Q: What is the target, and what are we starting from? These are the sequences.

Target: MERRHIIVHGRVQGVGFRASVQQVAVRLEVNGWIKNKSDGTVELEAEGNSDQLDHLEQEIEKGPSPFAKVRHMDVSKKEPTQKENKFQVIH

Starting binder: EVQLVESGGGLVQPGGSLTLSCAASGFTISGYEAAWYRQAPGKKRELVAYIGIDGSTNYMKSVKGRFTISRDNAKNSVYLQMNSLRAEDTAVYYCAARNIVTLALYWGQGTLVTVSS

Modelled complex:
């Protein structure tokens, strides 16, 4: 069980990005949350096993929506909380 | 049958305006996010404008302030208003629509826009 904090840079707001990431997370059985930041980036925290989280990062980096373009991801590790039982879009 | 049909392309002088239309048939556009793409000769297809089901929009930098994407769910259509047209806007313009639940993506056949003296 791992938890990762990720900041996504690029054309990632106003292009259906958060909803697309949520669909990927649900398919991979990854819990956590995702939200837009005021600086134009997208912030998420994701909790799952290493393989699930690696796959999630790969899908995000490829662009989970055809309308989005991911330029860069800042990834750091966090302690698992086991607080989430879903992957939620926060507004 | 599911279709997106673009119309409104043509020849226009620099500084002129055109309105492109994208009519959906075989499905209801209100459940779809939509976008306009363009492809100039010898170039890769690029995103021009996006509109979400909630009306949120995004534009490529070179068209921001000149182009406006809109949707009319009652007419089952998406539009691109193009103002202050430049020679570099010459391209085939494509409409795309994506279902937010199934993630299915549909494309139109394109409409040619030529900006020339």

A: The target is an acylphosphatase from Halobacillus, and the binder is a nanobody. All structures and outcomes here are computed, not measured.

Q: Where is the site?

A: It spans two target loops, Q13 to G16 and P64 to F67, the helix residues A19, S20, Q23, V24, R27 and E59, and the strand residue R11. Numbering is sequential along each chain, not an antibody scheme.

Q: Trial 1 makes the binder replacements V101→F/L103→R, both in CDR3. What happens?

A: The pair is computed to be favorable and becomes the current lead. The starting binder has no reliable placement, whereas now F101 rests against target Q23, perhaps helped by its broad ring. R103 lies near target R27, a like charge, which does not explain a gain.

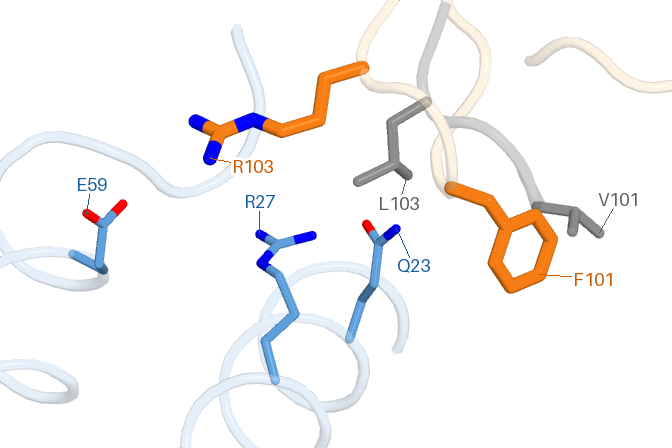
V101→F/L103→R near target Q23, R27 and E59, with old side chains gray, new ones orange and target residues blue. In every panel, a dashed line is a polar contact in that particular model; the text goes by what most predictions agree on, which may be fewer bonds.

Q: How does trial 2, Y50→I/F101→N, compare with that lead?

A: It is computed to be strongly unfavorable. In the lead, Y50 of CDR2 lies against target G14, V15 and F67 and hydrogen bonds to the G16 backbone. Isoleucine cannot supply that bond, asparagine removes the ring beside target Q23, and the variant has no convincing pose.

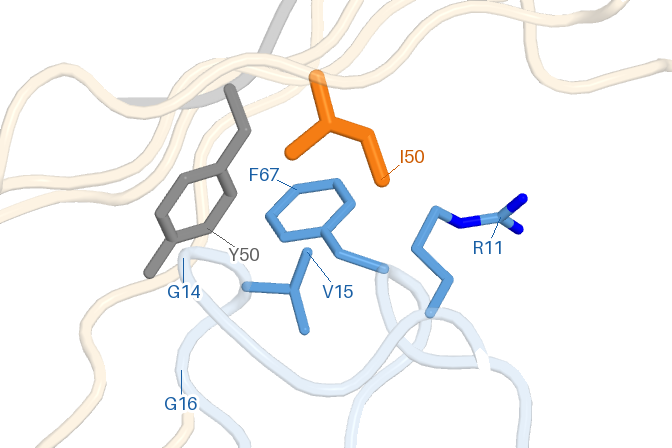
Y50→I beside target G14, V15, G16 and F67.

Q: And E33→L/R98→Y in trial 3?

A: Markedly unfavorable in the prediction, with no settled placement. The lead's E33, in CDR1, touches target F67. Its R98, in CDR3, runs along target S65, P66 and F67 and hydrogen bonds to S20 and the P64 backbone. Disturbing either residue could be responsible.

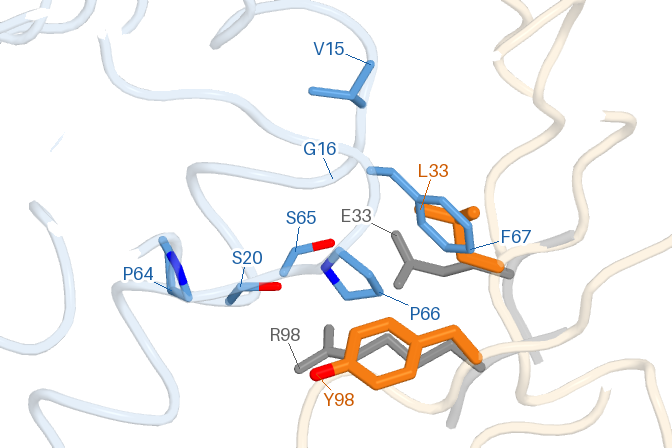
E33→L/R98→Y overlaid on the lead's pose, near target S20 and P64 to F67.

Q: Trial 4 is I100→M/F101→L. What does it do?

A: It is computed to be about neutral, so the current lead stays. Binder I100 contacts target A19 and S20; M100 contacts A19 and Q23, and its backbone hydrogen bonds to Q23. L101 only grazes that glutamine, so a gain and a loss may cancel.

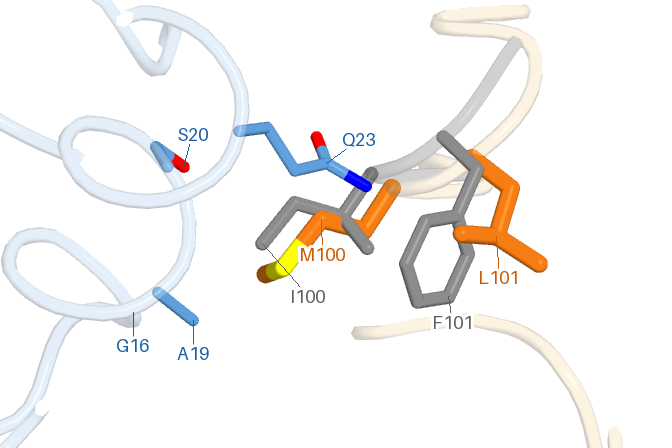
I100→M/F101→L with target A19, S20 and Q23.

Q: What about trial 5, F101→Y/L105→V?

A: These are computed to be highly unfavorable, leaving the pose uncertain. Tyrosine adds a hydroxyl to the ring beside target Q23, while valine shortens the CDR3 side chain that meets target P66. Even conservative replacements can be costly together.

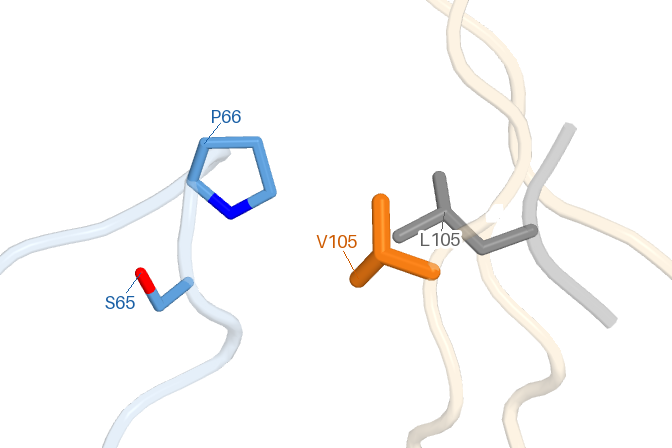
L105→V beside target S65 and P66.

Q: Trial 6 combines Y50→M/R103→Y. How does it fare?

A: The prediction is strongly unfavorable, without a dependable pose. Tyrosine removes the positive charge near target R27, but methionine gives up the ring and hydroxyl facing the target's G14 to G16 loop, plausibly the greater cost.

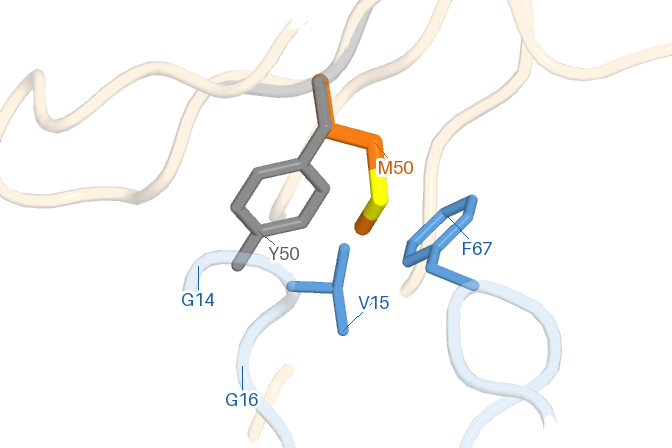
Y50→M overlaid on the lead's pose, near target G14 to G16 and F67.

Q: What comes of A35→T/Y50→N in trial 7?

A: It is computed to be very unfavorable, and no clear placement emerges. The binder's small A35, in CDR1, sits against target F67, where threonine may crowd it. Asparagine can hydrogen bond, but lacks tyrosine's reach and flat surface.

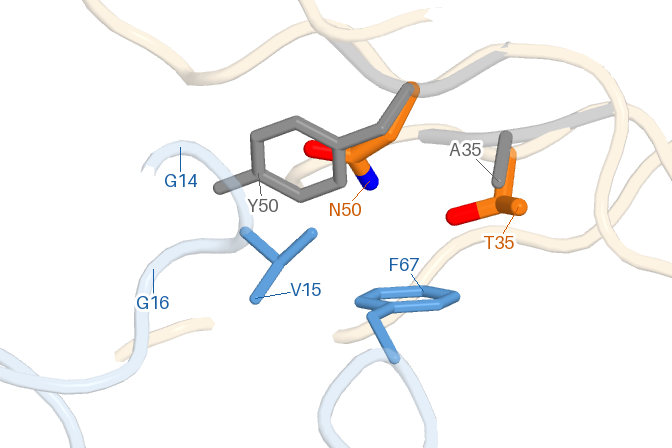
A35→T/Y50→N overlaid on the lead's pose, near target G14 to G16 and F67.

Q: And trial 8, Y50→M/I100→Q?

A: Again the computed effect is strongly unfavorable, with the pose unresolved. Besides losing its tyrosine, the binder swaps a nonpolar contact with target A19 and S20 for a polar amide, which may suit alanine's methyl group poorly.

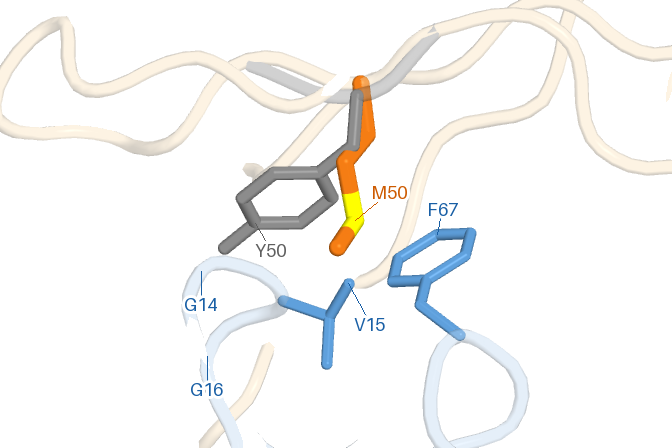
Y50→M overlaid on the lead's pose, beside target G14, V15, G16 and F67.

Q: Trial 9 makes Y50→R/R103→E. What is the result?

A: Sharply unfavorable, by prediction, with no trustworthy pose. Glutamate could in principle attract target R27, but arginine brings a charge to where Y50 meets the nonpolar target V15 and F67. Every variant lacking Y50 has fared badly, suggesting that it matters, although it is never replaced alone.

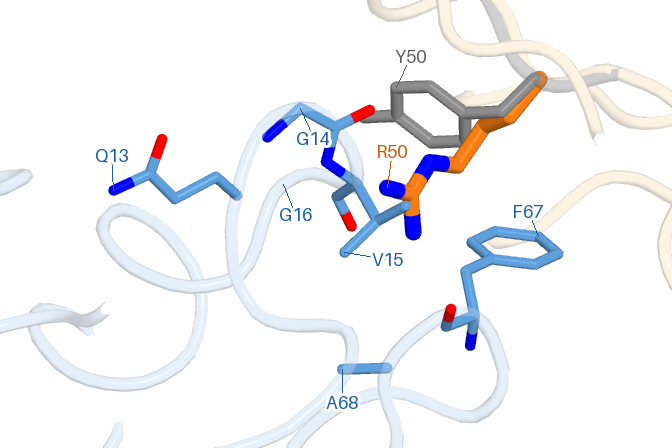
Y50→R overlaid on the lead's pose, near target Q13 to G16 and F67.

Q: How about F101→N/R103→H, trial 10?

A: This pair is computed to be heavily unfavorable. Both positions from trial 1 change, and the placement becomes doubtful again. Losing the ring against target Q23 is a possible cause, but the shorter, mostly neutral histidine may contribute.

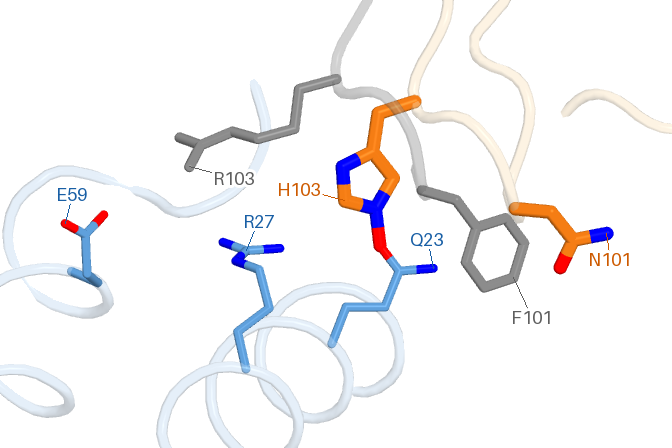
F101→N/R103→H with target Q23, R27 and E59.

Q: What does trial 11, E33→I/F101→T, give?

A: A strongly unfavorable prediction and no firm pose. The lead's contacts here are with target F67 and Q23, respectively. Both new side chains branch close to the backbone and may fail to reproduce that packing.

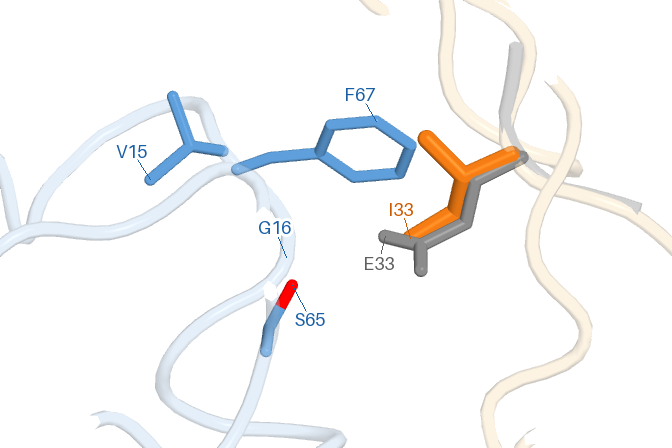
E33→I overlaid on the lead's pose, near target V15, G16, S65 and F67.

Q: Trial 12 brings N58→L/I100→W. What follows?

A: It is computed to be very unfavorable, with no reliable arrangement. Binder N58, in CDR2, only brushes target Q13 to V15, while I100 sits against the target helix at A19 and S20. Tryptophan may be too bulky there, though its effect is not isolated.

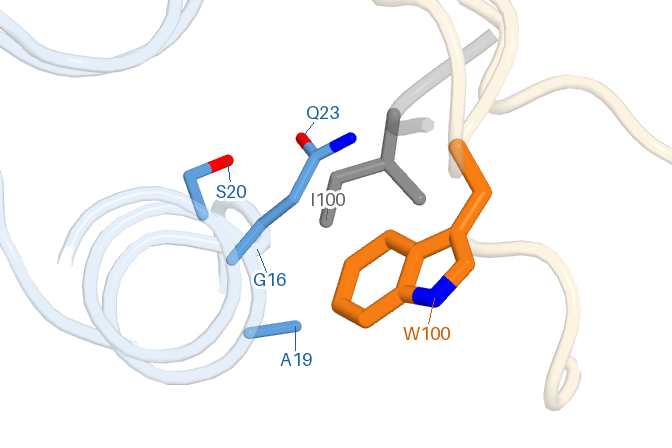
I100→W overlaid on the lead's pose, near target A19, S20 and Q23.

Q: And R98→E/L105→V in trial 13?

A: The modelled outcome is markedly unfavorable, and the placement is unclear. Glutamate cannot donate arginine's hydrogen bonds to target S20 and P64, and valine offers less reach toward target P66. L105→V also appears in trial 5, so it may share the blame.

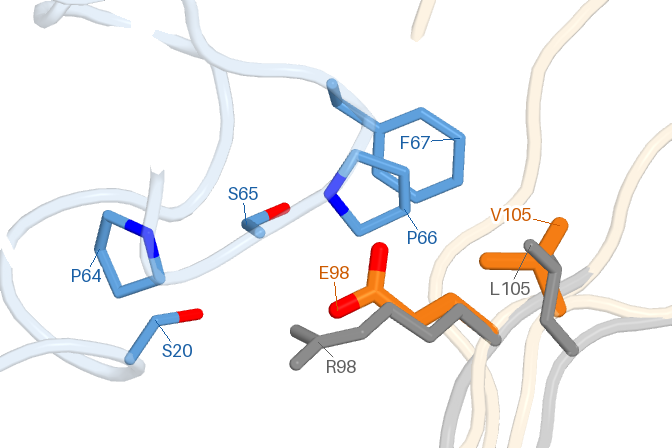
R98→E/L105→V overlaid on the lead's pose, near target S20 and P64 to F67.

Q: Trial 14 is A34→F/R98→F. How does it compare?

A: It is computed to be strongly favorable and becomes the current lead. F98 gives up arginine's hydrogen bonds but keeps the packing against target S65, P66 and F67, where proline and phenylalanine offer good surfaces for a ring. In CDR1, A34 has no consistent target contact, and F34 only skims target F67.

Binder L47 and A96 also gain contact with F67, suggesting a snugger fit around it. Aromaticity at 98 cannot be the whole story, since tyrosine fares badly in trial 3 with a different partner.

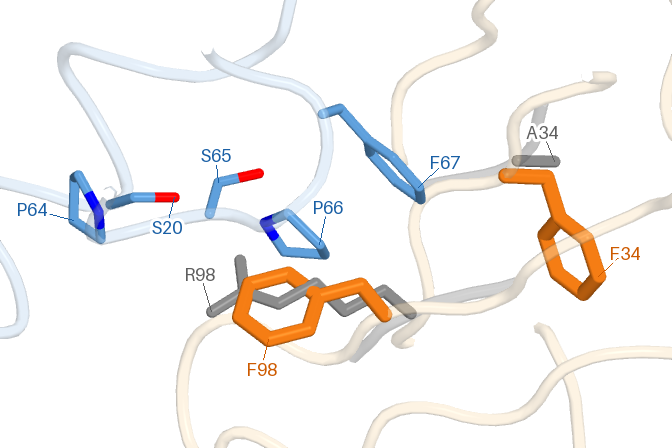
A34→F/R98→F with target S20 and P64 to F67.

Q: What happens with A35→Y/F98→W in trial 15?

A: Against the new lead, it is computed to be highly unfavorable. The binder adopts another pose: Y35 hydrogen bonds to target S20 and touches P66, while W98 meets target S65 and P66 and bonds to the P64 backbone. Both positions lose target F67, a loss the new hydrogen bonds apparently do not repay.

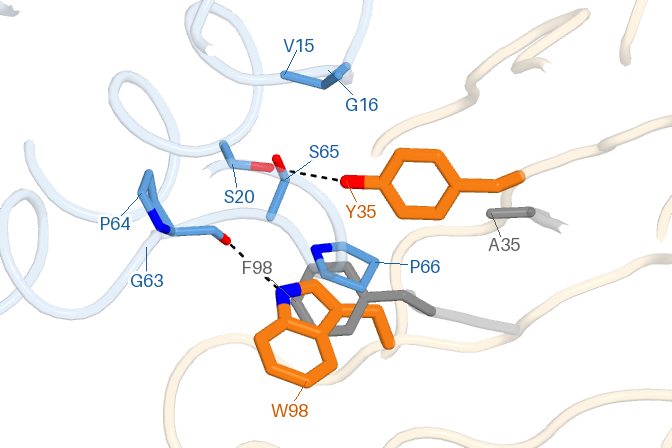
A35→Y/F98→W with target S20, P64, S65 and P66.

Q: And trial 16, F98→N/I100→N?

A: Strongly unfavorable in the prediction. N98 keeps target P66 and F67 but loses S65. The lead's I100 now rests on target A19 and Q23, whereas N100 makes only glancing contacts. Small polar side chains seem to cover these surfaces poorly.

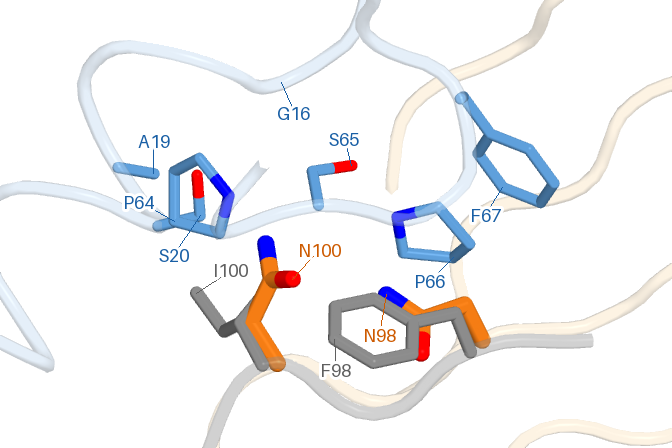
F98→N/I100→N with target A19, S20 and P64 to F67.

Q: Trial 17 pairs F98→W/I100→M. What is the outcome?

A: The pair is computed to be favorable and is carried forward as the current lead. The partners are unchanged: target S65, P66 and F67 for W98, and target A19 and Q23 for M100. A larger ring and a flexible nonpolar chain may fill the space better, but neither earns the credit alone. Since W98 is accepted here, Y35 is the likelier problem in trial 15.

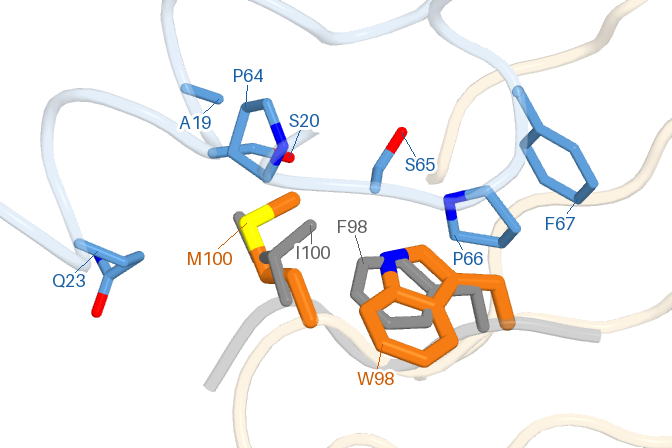
F98→W/I100→M with target A19, Q23 and S65 to F67.

Q: What about W98→I/M100→H in trial 18?

A: It is computed to be very unfavorable, with no credible pose. Isoleucine removes the broad ring along the target's S65 to F67 loop, and histidine puts a rigid, more polar group where methionine meets the helix. Either could spoil the fit.

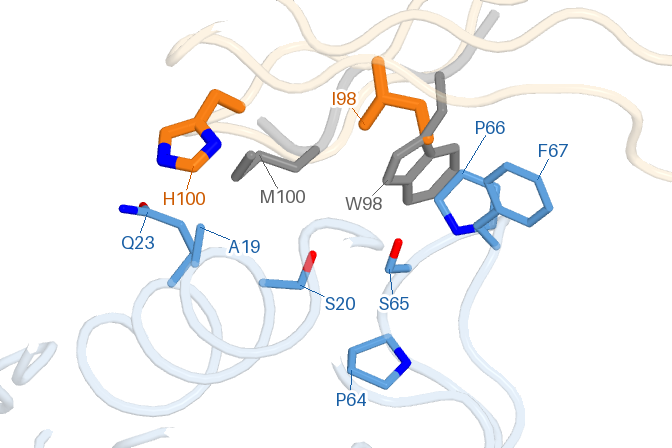
W98→I/M100→H with target A19, Q23 and S65 to F67.

Q: Which design is best overall?

A: The one from trial 17, computed to be far more favorable than the start. It carries A34→F/R98→W/I100→M/V101→F/L103→R.

Its sequence: EVQLVESGGGLVQPGGSLTLSCAASGFTISGYEFAWYRQAPGKKRELVAYIGIDGSTNYMKSVKGRFTISRDNAKNSVYLQMNSLRAEDTAVYYCAAWNMFTRALYWGQGTLVTVSS

Its interface is confidently predicted. In the binder's framework, Y37 touches target F67 and hydrogen bonds to the P66 backbone, while L47 meets target R11 and F67. Binder N58 rests on target G14. R103 remains near target R27 but also forms a salt bridge with target E59, which may offset the repulsion.

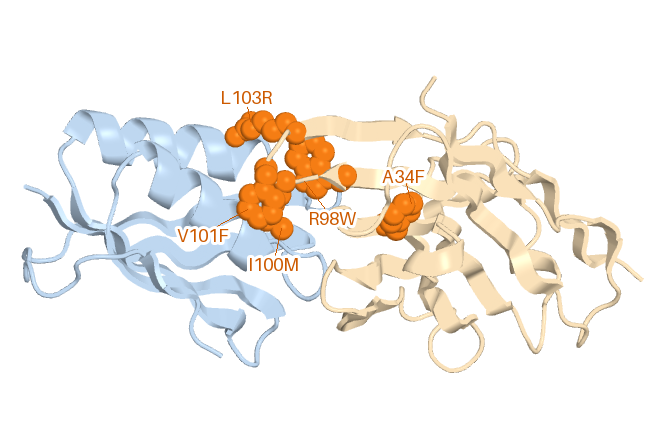
The whole final complex, with the target pale blue, the binder pale orange and side chains that differ from the start as orange spheres.

Q: So what does this target want from a binder?

A: The predictions favor enclosing target F67 with binder E33, A35, Y37, L47, Y50, A96 and W98. They favor a small residue at 35, and tyrosine at 50 for both packing and a hydrogen bond to the target backbone. At 98 they favor tryptophan or phenylalanine, seen only alongside F34, with leucine at 105 against target P66. Along the target helix, they favor methionine or isoleucine at 100, phenylalanine at 101 (or leucine, with M100), and arginine at 103.

They disfavor designs that lose Y50, enlarge 35, shorten 105, put tryptophan at 100, or bring small polar side chains to 98, 100 or 101. Because every trial changes two positions, each of these single-position preferences remains an inference.